# Antibody Fv design against an HxlR family regulator

A tyrosine at the end of a helix stands out in this binding site, where it sits among arginines, glutamates and a hydrophobic patch. The target is an HxlR family transcriptional regulator from Euryarchaeota, possibly a single domain of it.

Target sequence: MKNHCKDACLCPITGIIDVVAKKWSVCIVSLLGSYECMRFNEIKRELTGISPKSLSDRLRELHREGLIHKKVYAEVPLRVEYSLTEDGRCLFEALKPLMEWVTERRSTT

Starting antibody: VH: EVQLQQSGAELVKPGASVKLSCKASGYTFTNFPMHWVKQRPGRGLEWIGRILIVLDMVKYNEKFKSKATLTVDKPSSTAYMQLSSLTSEDSAVYYCARLRFYPPHALDYWGQGTTLTVSS VL: QAVVTQESALTTSPGETVTLTCRSSTGAVTDDDDPNWVQEKPDHLFTGLIGGTSNRVPGVPARFSGSLIGNKAALTITGAQTEDEAIYFCALEDDKGIVFGGGTKLTVL

Computed backbone of the complex, before any changes:
């Protein structure tokens, strides 16, 4: 007989889940999935309370994991854009039910 | 064709509350934040706040934190702003405006405005 | 929070080039402030013109351009037309939100 709680309680904590489980990481993926392309200061302004260091760290982690593109244009001043990769879009789609559940919970609580 | 259709003019008493609406059409409502702006003669434009619709996250101008409440109804593609404890200082035209993130970062489409008159 | 200052009024003639400016009390205006230009025509008709310093909103006539000049954001109308008579607001954004300038009334005679 299969034990549901047993399987759900053994979350693999290493690798990509360490990155994805962070609050700001989910918010960043959700912003980029919803609004497609954003600059650093746009993301920072929309995530009230995030420090520039925290944002930079999260973006670097997401980029390292292949979840976002960092596109740098050789302009003066330097133009940098962030967007989801294909893998990042898959993650965003996987997060939608959670976001819908959170939104509905706020409406009823 | 993008349109933001706001509710009609309101005449209300001091101390009351009012809920203004902004119905979006011609685009995917959840893909753009909605901003609210106050206009009084001689006072220019004041930013009230914005809602990130997908994330259900609201940011307010400090001046309006205890005055305004921003909400949305996703099924009807409608944004709302409730104004509470109304005074004559709240008499103004109120606009919804949608924000497009980069590129370009812009308040590109605006509603026609709702005139609120607070009078005893 | 910053005070954003614009010329109160400017007069031009059809076919002339006119430049409106937008300054911040806290320092030089940069791309990171996301300078925005919005046009108000009679009966509260607002339309976005320029965002992100210089990026024209789709559908805005090419005679409208945005730039940074010195420490200010600038809106330039190259070859002004009588229909450009309006009030022009600039907006700057920081972590606390958006601040509008007082607006420039442009008269085209």
């Amino acid at each position: 007989m299969k034990n549901h709680c047993k399987d759900a309680c053994l979350c693999p904590i290493t690798g990509i889940i360490d990155v994805v489980a962070k609050k700001w990481s989910v918010c960043i993926v959700s912003l980029l999935g919803s609004y497609e392309c954003m600059r650093f200061n746009e993301i920072k302004r929309e995530l009230t309370g995030i420090s520039p260091k925290s944002l930079s760290d999260r973006l670097r982690e997401l980029h390292r994991e292949g979840l976002i593109h960092k596109k740098v244009y050789a302009e003066v001043p330097l133009r940098v854009e962030y967007s989801l990769t294909e893998d990042g879009r898959c993650l965003f789609e996987a997060l939608k039910p959670l976001m819908e559940w959170v939104t509905e919970r706020r409406s009823t609580t | 064709e993008v349109q933001l259709q706001q509710s009609g003019a309101e005449l209300v008493k001091p101390g009351a509350s009012v809920k203004l609406s902004c119905k979006a059409s011609g685009y995917t409502f959840t893909n753009f934040p909605m901003h609210w702006v106050k206009q009084r003669p001689g006072r220019g434009l004041e930013w009230i706040g914005r809602i990130l619709i997908v994330l259900d996250m609201v940011k307010y101008n400090e001046k309006f934190k205890s005055k305004a409440t921003l909400t949305v109804d996703k099924p009807s593609s409608t944004a709302y702003m409730q104004l509470s404890s109304l005074t004559s200082e709240d008499s103004a035209v109120y606009y919804c405006a949608r924000l497009r993130f980069y590129p370009p970062h812009a308040l590109d489409y605006w509603g026609q405005g709702t005139t609120l008159t607070v009078s005893s | 929070q910053a005070v954003v200052t614009q010329e109160s009024a400017l007069t031009t003639s059809p076919g002339e080039t006119v430049t409106l400016t937008c300054r911040s009390s806290t320092g030089a205006v940069t791309d990171d402030d996301d300078p925005n230009w919005v046009q108000e025509k009679p009966d509260h008709l607002f339309t976005g013109l320029i965002g992100g310093t210089s990026n024209r909103v789709p559908g805005v006539p090419a005679r409208f351009s945005g730039s940074l000049i010195g420490n200010k954001a600038a809106l330039t109308i190259t070859g002004a037309q009588t229909e450009d008579e309006a009030i022009y607001f600039c907006a700057l954004e920081d972590d606390k939100g958006i601040v509008f300038g007082g607006g420039t009334k442009l008269t085209v005679l």

All structures were modelled, and every verdict on binding came from computation rather than measurement. Antibody residues are marked heavy or light and numbered sequentially along each chain.

In the starting model, heavy CDR-H2 lay against target S30, L31, S34 and E46, while CDR-H3 reached Y35, E42 and their neighbours. Acidic light-chain residues faced target R39, K44 and R45. A script chose the mutations, and each candidate was built from, and compared with, the best design so far.

## 1. CDR-H1

Heavy N31V/P33Q was predicted to bind much more weakly than the start. Heavy P33 had packed against target Y35, while heavy N31 only grazed S34 and Y35. The candidate had no reliable pose. A longer, polar glutamine may have fitted poorly beside the tyrosine, though the valine could also have contributed.

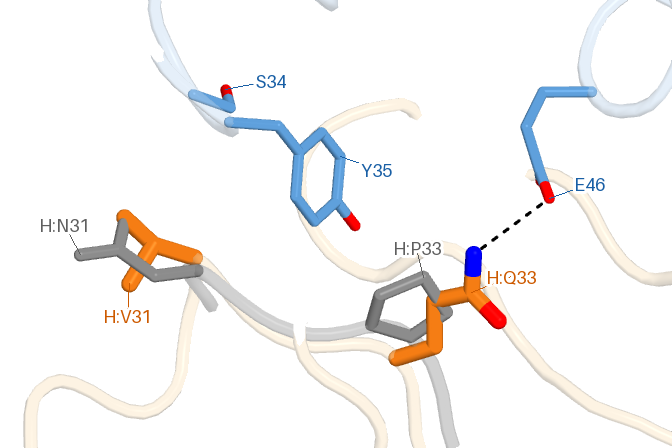
Heavy P33Q and N31V near target S34, Y35 and E46, with old side chains in gray, new ones in orange and target residues in blue. Throughout, dashed lines are the polar contacts of just the one model drawn; the text counts only contacts that most of the models share.

## 2. CDR-H1 and CDR-H2

With heavy T30V/R50L, predicted binding was far weaker. Heavy T30 had been peripheral, but heavy R50 had held target E46 through a salt bridge and a hydrogen bond to its backbone. Leucine can make neither, which may explain why the complex could not be modelled with confidence.

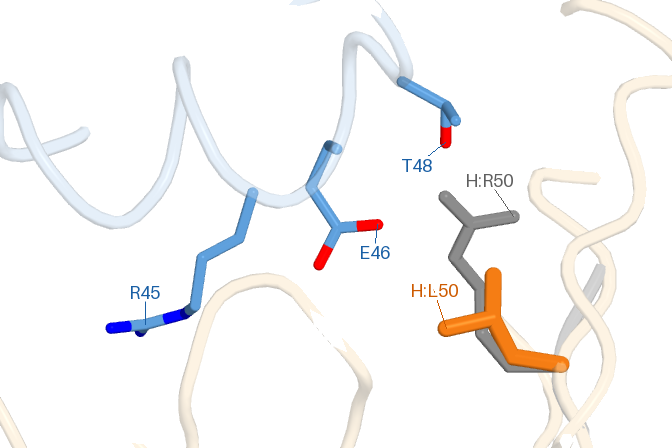
Heavy R50L, laid onto the earlier design's pose, with target R45, E46 and T48.

## 3. CDR-H2

Heavy L52Q/I53T/L55K was also predicted to bind much more weakly, and its placement was uncertain. Heavy L52 had rested on target E46 and heavy L55 on S30 and L31, while heavy I53 scarcely reached Y35. Making all three polar probably removed useful hydrophobic packing.

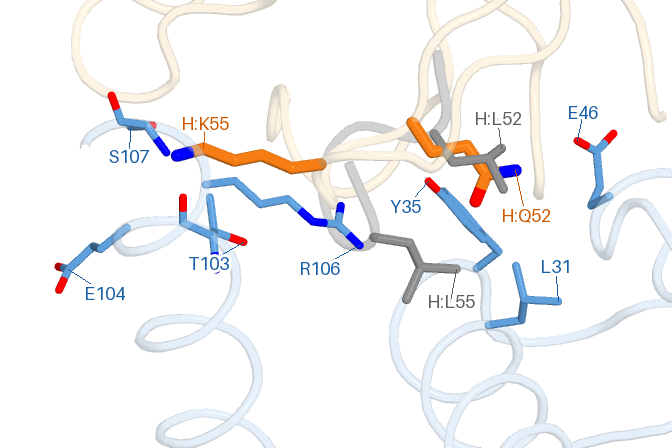
Heavy L55K and L52Q, laid onto the earlier design's pose, with target residues including L31, Y35, E46 and R106.

## 4. CDR-H2 and CDR-L1

A large drop in predicted binding followed heavy R50I/L52N with light D34E, and no dependable pose emerged. The heavy mutations replaced side chains that had gripped target E46. Light D34 had formed salt bridges with target R39 and R45; glutamate kept the charge but lengthened the side chain, possibly worsening repulsion from nearby target E42.

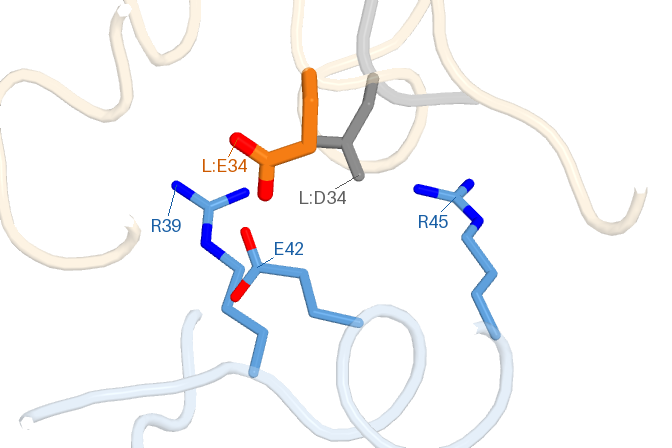
Light D34E beside target R39, E42 and R45.

## 5. CDR-H1, CDR-H2 and CDR-L3

The candidate carrying heavy F32L/K59V and light D94T was predicted to bind far more weakly. Heavy K59 had hydrogen-bonded to the backbone of target R45, which valine's side chain cannot do. Heavy F32 and light D94 had only brushed the target. With no trustworthy pose, the cause remained unclear.

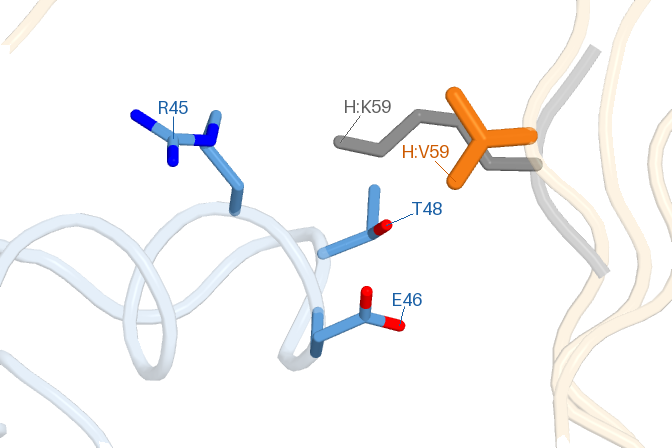
Heavy K59V near target R45, E46 and T48.

## 6. CDR-H3 and CDR-L1

Heavy F101W/P103I with light D34I gave much weaker predicted binding and no convincing complex. Heavy F101 had nestled among target Y35, M38, E42 and E46, where tryptophan may have been too bulky. Light I34 could not pair with the target's arginines. Heavy P103 had made no steady contact, but may have shaped the loop.

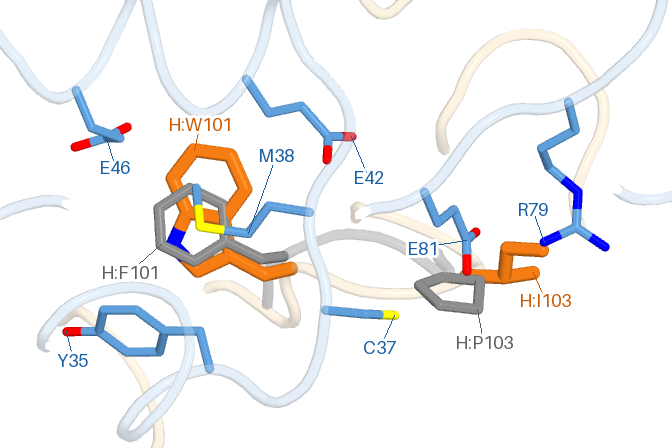
Heavy F101W and P103I with target residues including Y35, M38, E42 and E46.

## 7. CDR-H1 and CDR-H3

Heavy P33A/Y102W was predicted to bind more tightly and became the best design so far. Heavy Y102 had packed on target R39 and R79, with hydrogen bonds to E42 and R79. The tryptophan instead laid its broad ring against target E36, C37 and E81.

Heavy A33 only grazed target Y35, but heavy L52 and V54 now packed against that ring. Heavy L55 reached target C27 and lost its backbone hydrogen bond to R106. Better packing plausibly outweighed the lost bonds, although neither mutation was tested alone.

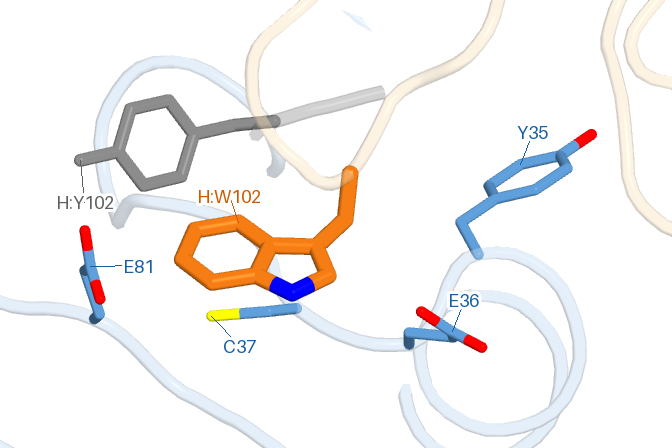
Heavy Y102W, with the old binder laid onto the new pose, beside target Y35, E36, C37 and E81.

## 8. CDR-H2 and CDR-L1

Predicted binding was far weaker for heavy V54L with light D32H/D34Q, which could not be placed reliably. Light D32 had engaged target R39, N41 and R45, and light D34 had paired with both arginines. Removing these negative charges probably cost attraction to this basic patch. Heavy L54 also added bulk where valine had met target S34 and Y35.

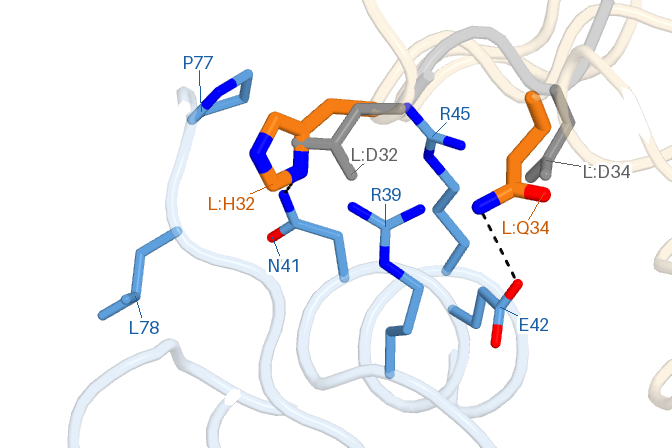
Light D32H and D34Q with target residues including R39, N41, E42 and R45.

## 9. CDR-H2 and CDR-L1

Heavy R50G/L55Y with light D32E was predicted to bind much more weakly, leaving the pose unresolved. Glycine removed the side chain that had bonded to target E46. Tyrosine may have crowded target C27 and L31, where heavy L55 had packed, and the longer light E32 may have been misaligned with target R39 and N41.

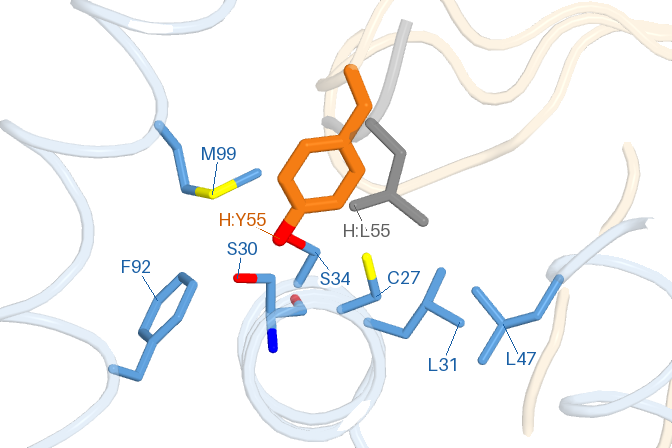
Heavy L55Y among target residues including C27, S30, L31 and F92.

## 10. CDR-H1 and CDR-H3

For heavy F32W/F101L/W102N, the prediction was again much weaker binding, without a credible pose. CDR-H3 lost the ring that had sat between target Y35 and E46, along with the ring covering E36 and C37. The smaller replacements probably covered these surfaces poorly. Heavy F32 had only skimmed target Y35.

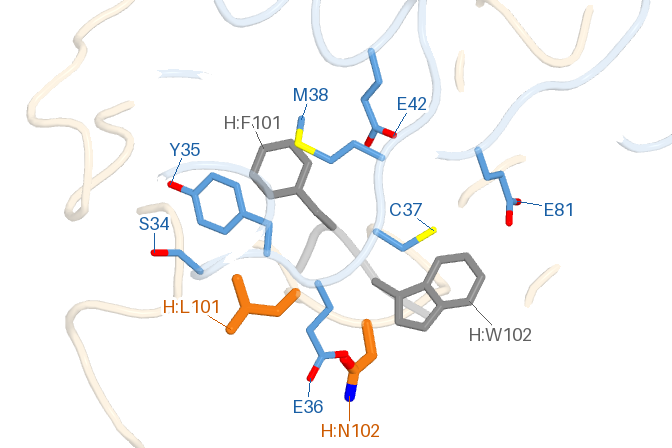
Heavy F101L and W102N, laid onto the earlier design's pose, with target residues including Y35, E36, C37 and M38.

## 11. CDR-H2 and CDR-L1

Combining heavy L52Y/V54L with light D34L sharply weakened predicted binding. Both heavy mutations enlarged side chains that already touched target Y35, so crowding was plausible. Light L34 lacked the charge that had paired with target R39 and R45. No reliable structure was available to separate these explanations.

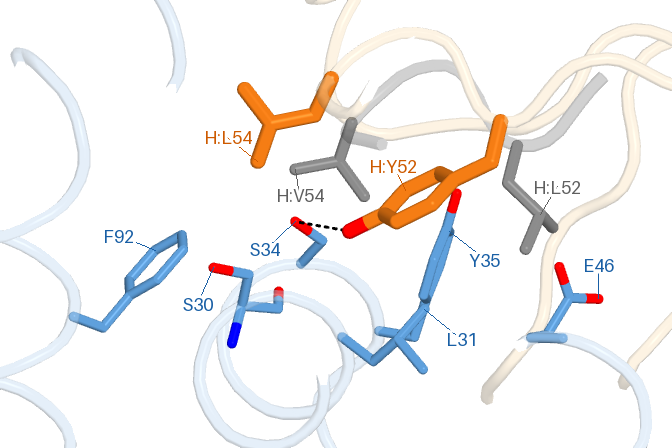
Heavy L52Y and V54L with target residues including S34, Y35, E46 and F92.

## 12. CDR-H2, CDR-H3 and CDR-L3

Heavy K59L/F101H with light E93F was predicted to bind more tightly, and all three mutations were carried forward. Heavy H101 kept a ring against target Y35 and E46 and added a hydrogen bond to E46, while giving up packing on M38 and E42. Heavy L59 traded the lysine's hydrogen bond for packing on target T48.

Light F93 still packed on target R45. The glutamate's salt bridge was gone, but so was its negative charge beside target E46. Together, the changes may have suited E46 well enough to offset other losses, including heavy V54's packing on target Y35 and light D95's salt bridge with K44.

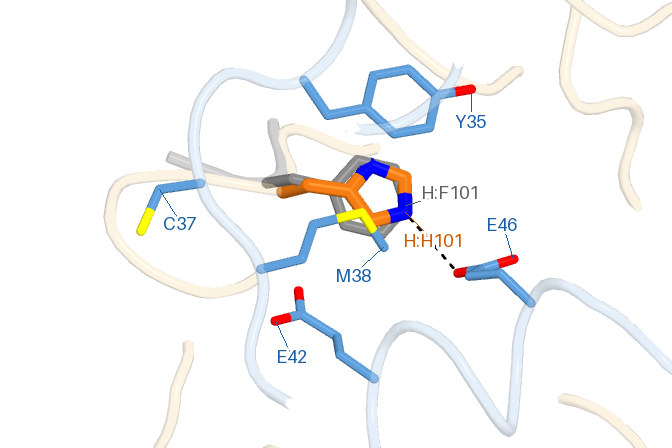
Heavy F101H among target Y35, C37, M38, E42 and E46.

## 13. CDR-H1 and CDR-H3

Heavy F32H/L99F was predicted to bind more weakly. Position 32 still barely reached target Y35, and position 99 shifted from grazing target E46 to grazing R45. Any effect was probably indirect. Heavy H101 and W102 gained packing on target M38 and Y35, respectively, but heavy W102 left C37, and heavy H105 lost its packing on E42 and hydrogen bond to R45.

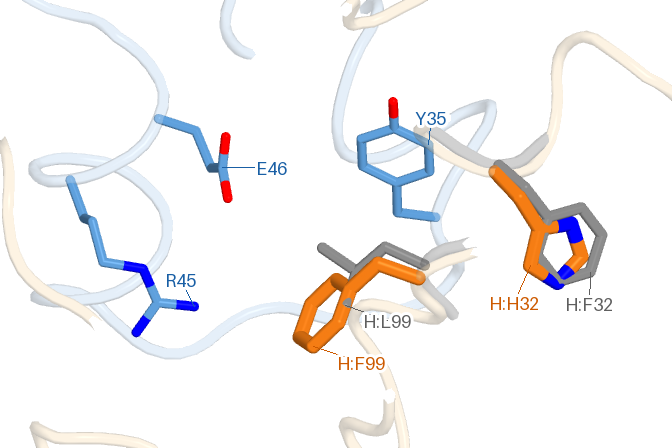
Heavy F32H and L99F near target Y35, R45 and E46.

## 14. CDR-H1 and CDR-H3

Tighter binding was predicted for heavy F32H/L99F/P104V, which became the best design so far. It differed from candidate 13 only by heavy P104V, so that mutation made the difference in this background. Yet the valine had no steady target contact, and the proline had only brushed target R79.

Light D34 gained packing on target R45, while heavy H105 and light D32 lost hydrogen bonds to it and heavy N31 lost packing on S34. These contacts did not explain the gain. Releasing the proline's backbone constraint may have helped CDR-H3 accommodate heavy F99.

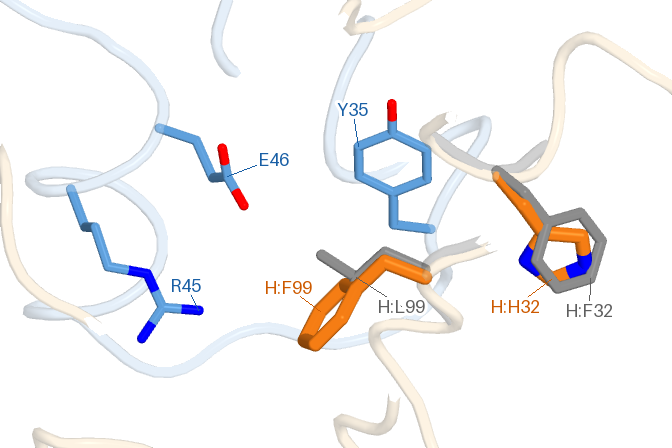
Heavy F32H and L99F with target Y35, R45 and E46.

## 15. CDR-H3 and CDR-L3

Heavy H105N with light F93D was predicted to bind more weakly. Heavy N105 preserved the hydrogen bond to target E42, and light D93 both packed on R45 and formed a salt bridge with it. Light D32 regained its backbone hydrogen bond to R45, but heavy H101 lost packing on E46 and light D34 lost packing on R45. As in candidate 12, the design with phenylalanine at light 93 fared better than the one with an acid, though other mutations clouded both comparisons.

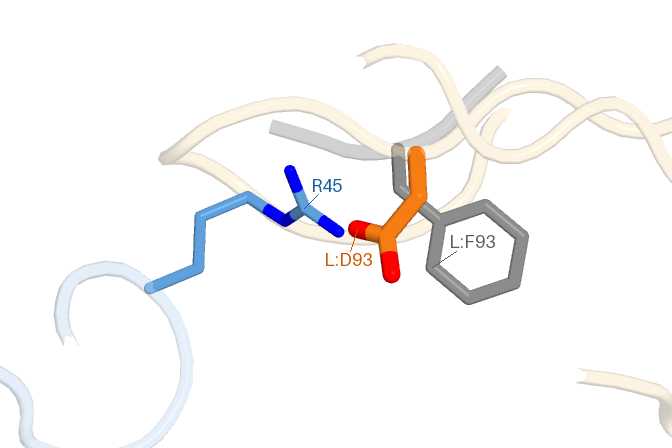
Light F93D beside target R45.

## 16. CDR-H1 and CDR-H2

Heavy T30L/N31D/R50E was predicted to bind far more weakly. Positions 30 and 31 remained at the fringe of target S34 and Y35. Heavy E50, however, replaced the arginine's salt bridge and hydrogen bond with a like charge close to target E46, making repulsion the likeliest cause. The contacts of heavy H101 and light D32 and D34 shifted as in candidate 15.

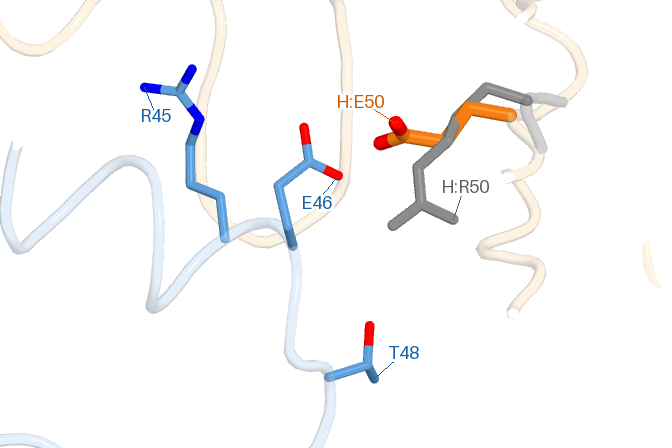
Heavy R50E with target R45, E46 and T48.

## The best design and what the target favors

Candidate 14 was the best overall, with a confidently modelled interface and much tighter predicted binding than the start. It carried heavy F32H/P33A/K59L/L99F/F101H/Y102W/P104V and light E93F.

Final antibody: VH: EVQLQQSGAELVKPGASVKLSCKASGYTFTNHAMHWVKQRPGRGLEWIGRILIVLDMVLYNEKFKSKATLTVDKPSSTAYMQLSSLTSEDSAVYYCARFRHWPVHALDYWGQGTTLTVSS VL: QAVVTQESALTTSPGETVTLTCRSSTGAVTDDDDPNWVQEKPDHLFTGLIGGTSNRVPGVPARFSGSLIGNKAALTITGAQTEDEAIYFCALFDDKGIVFGGGTKLTVL

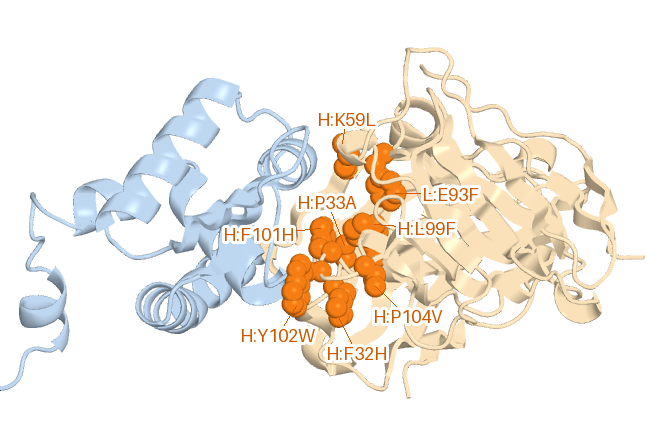
The whole final complex, with the target in pale blue, the antibody in pale orange and side chains that differ from the start as orange spheres.

The predictions favored surrounding target E46 with complementary partners: arginine at heavy 50, leucine at heavy 52 and a hydrogen-bonding histidine at heavy 101, the latter two also packing on Y35. They favored compact hydrophobic residues in CDR-H2, with heavy V54 on target S34 and F92, heavy L55 on C27, S30 and L31, heavy M57 on L47 and heavy L59 on T48. Heavy W102 supplied a broad ring over target E36 and C37.

Polar contacts completed the interface. Heavy D56 paired with target R106, heavy H105 with E42, light D32 with N41, and light D34 with R45, against which light F93 also packed.

Because mutations came in groups, most single-position preferences remained inferences. On that evidence, the predictions argued against replacing heavy R50 or light D32 and D34, putting polar or bulkier side chains at heavy 52 and 55, enlarging heavy V54, or placing negative charge next to target E46.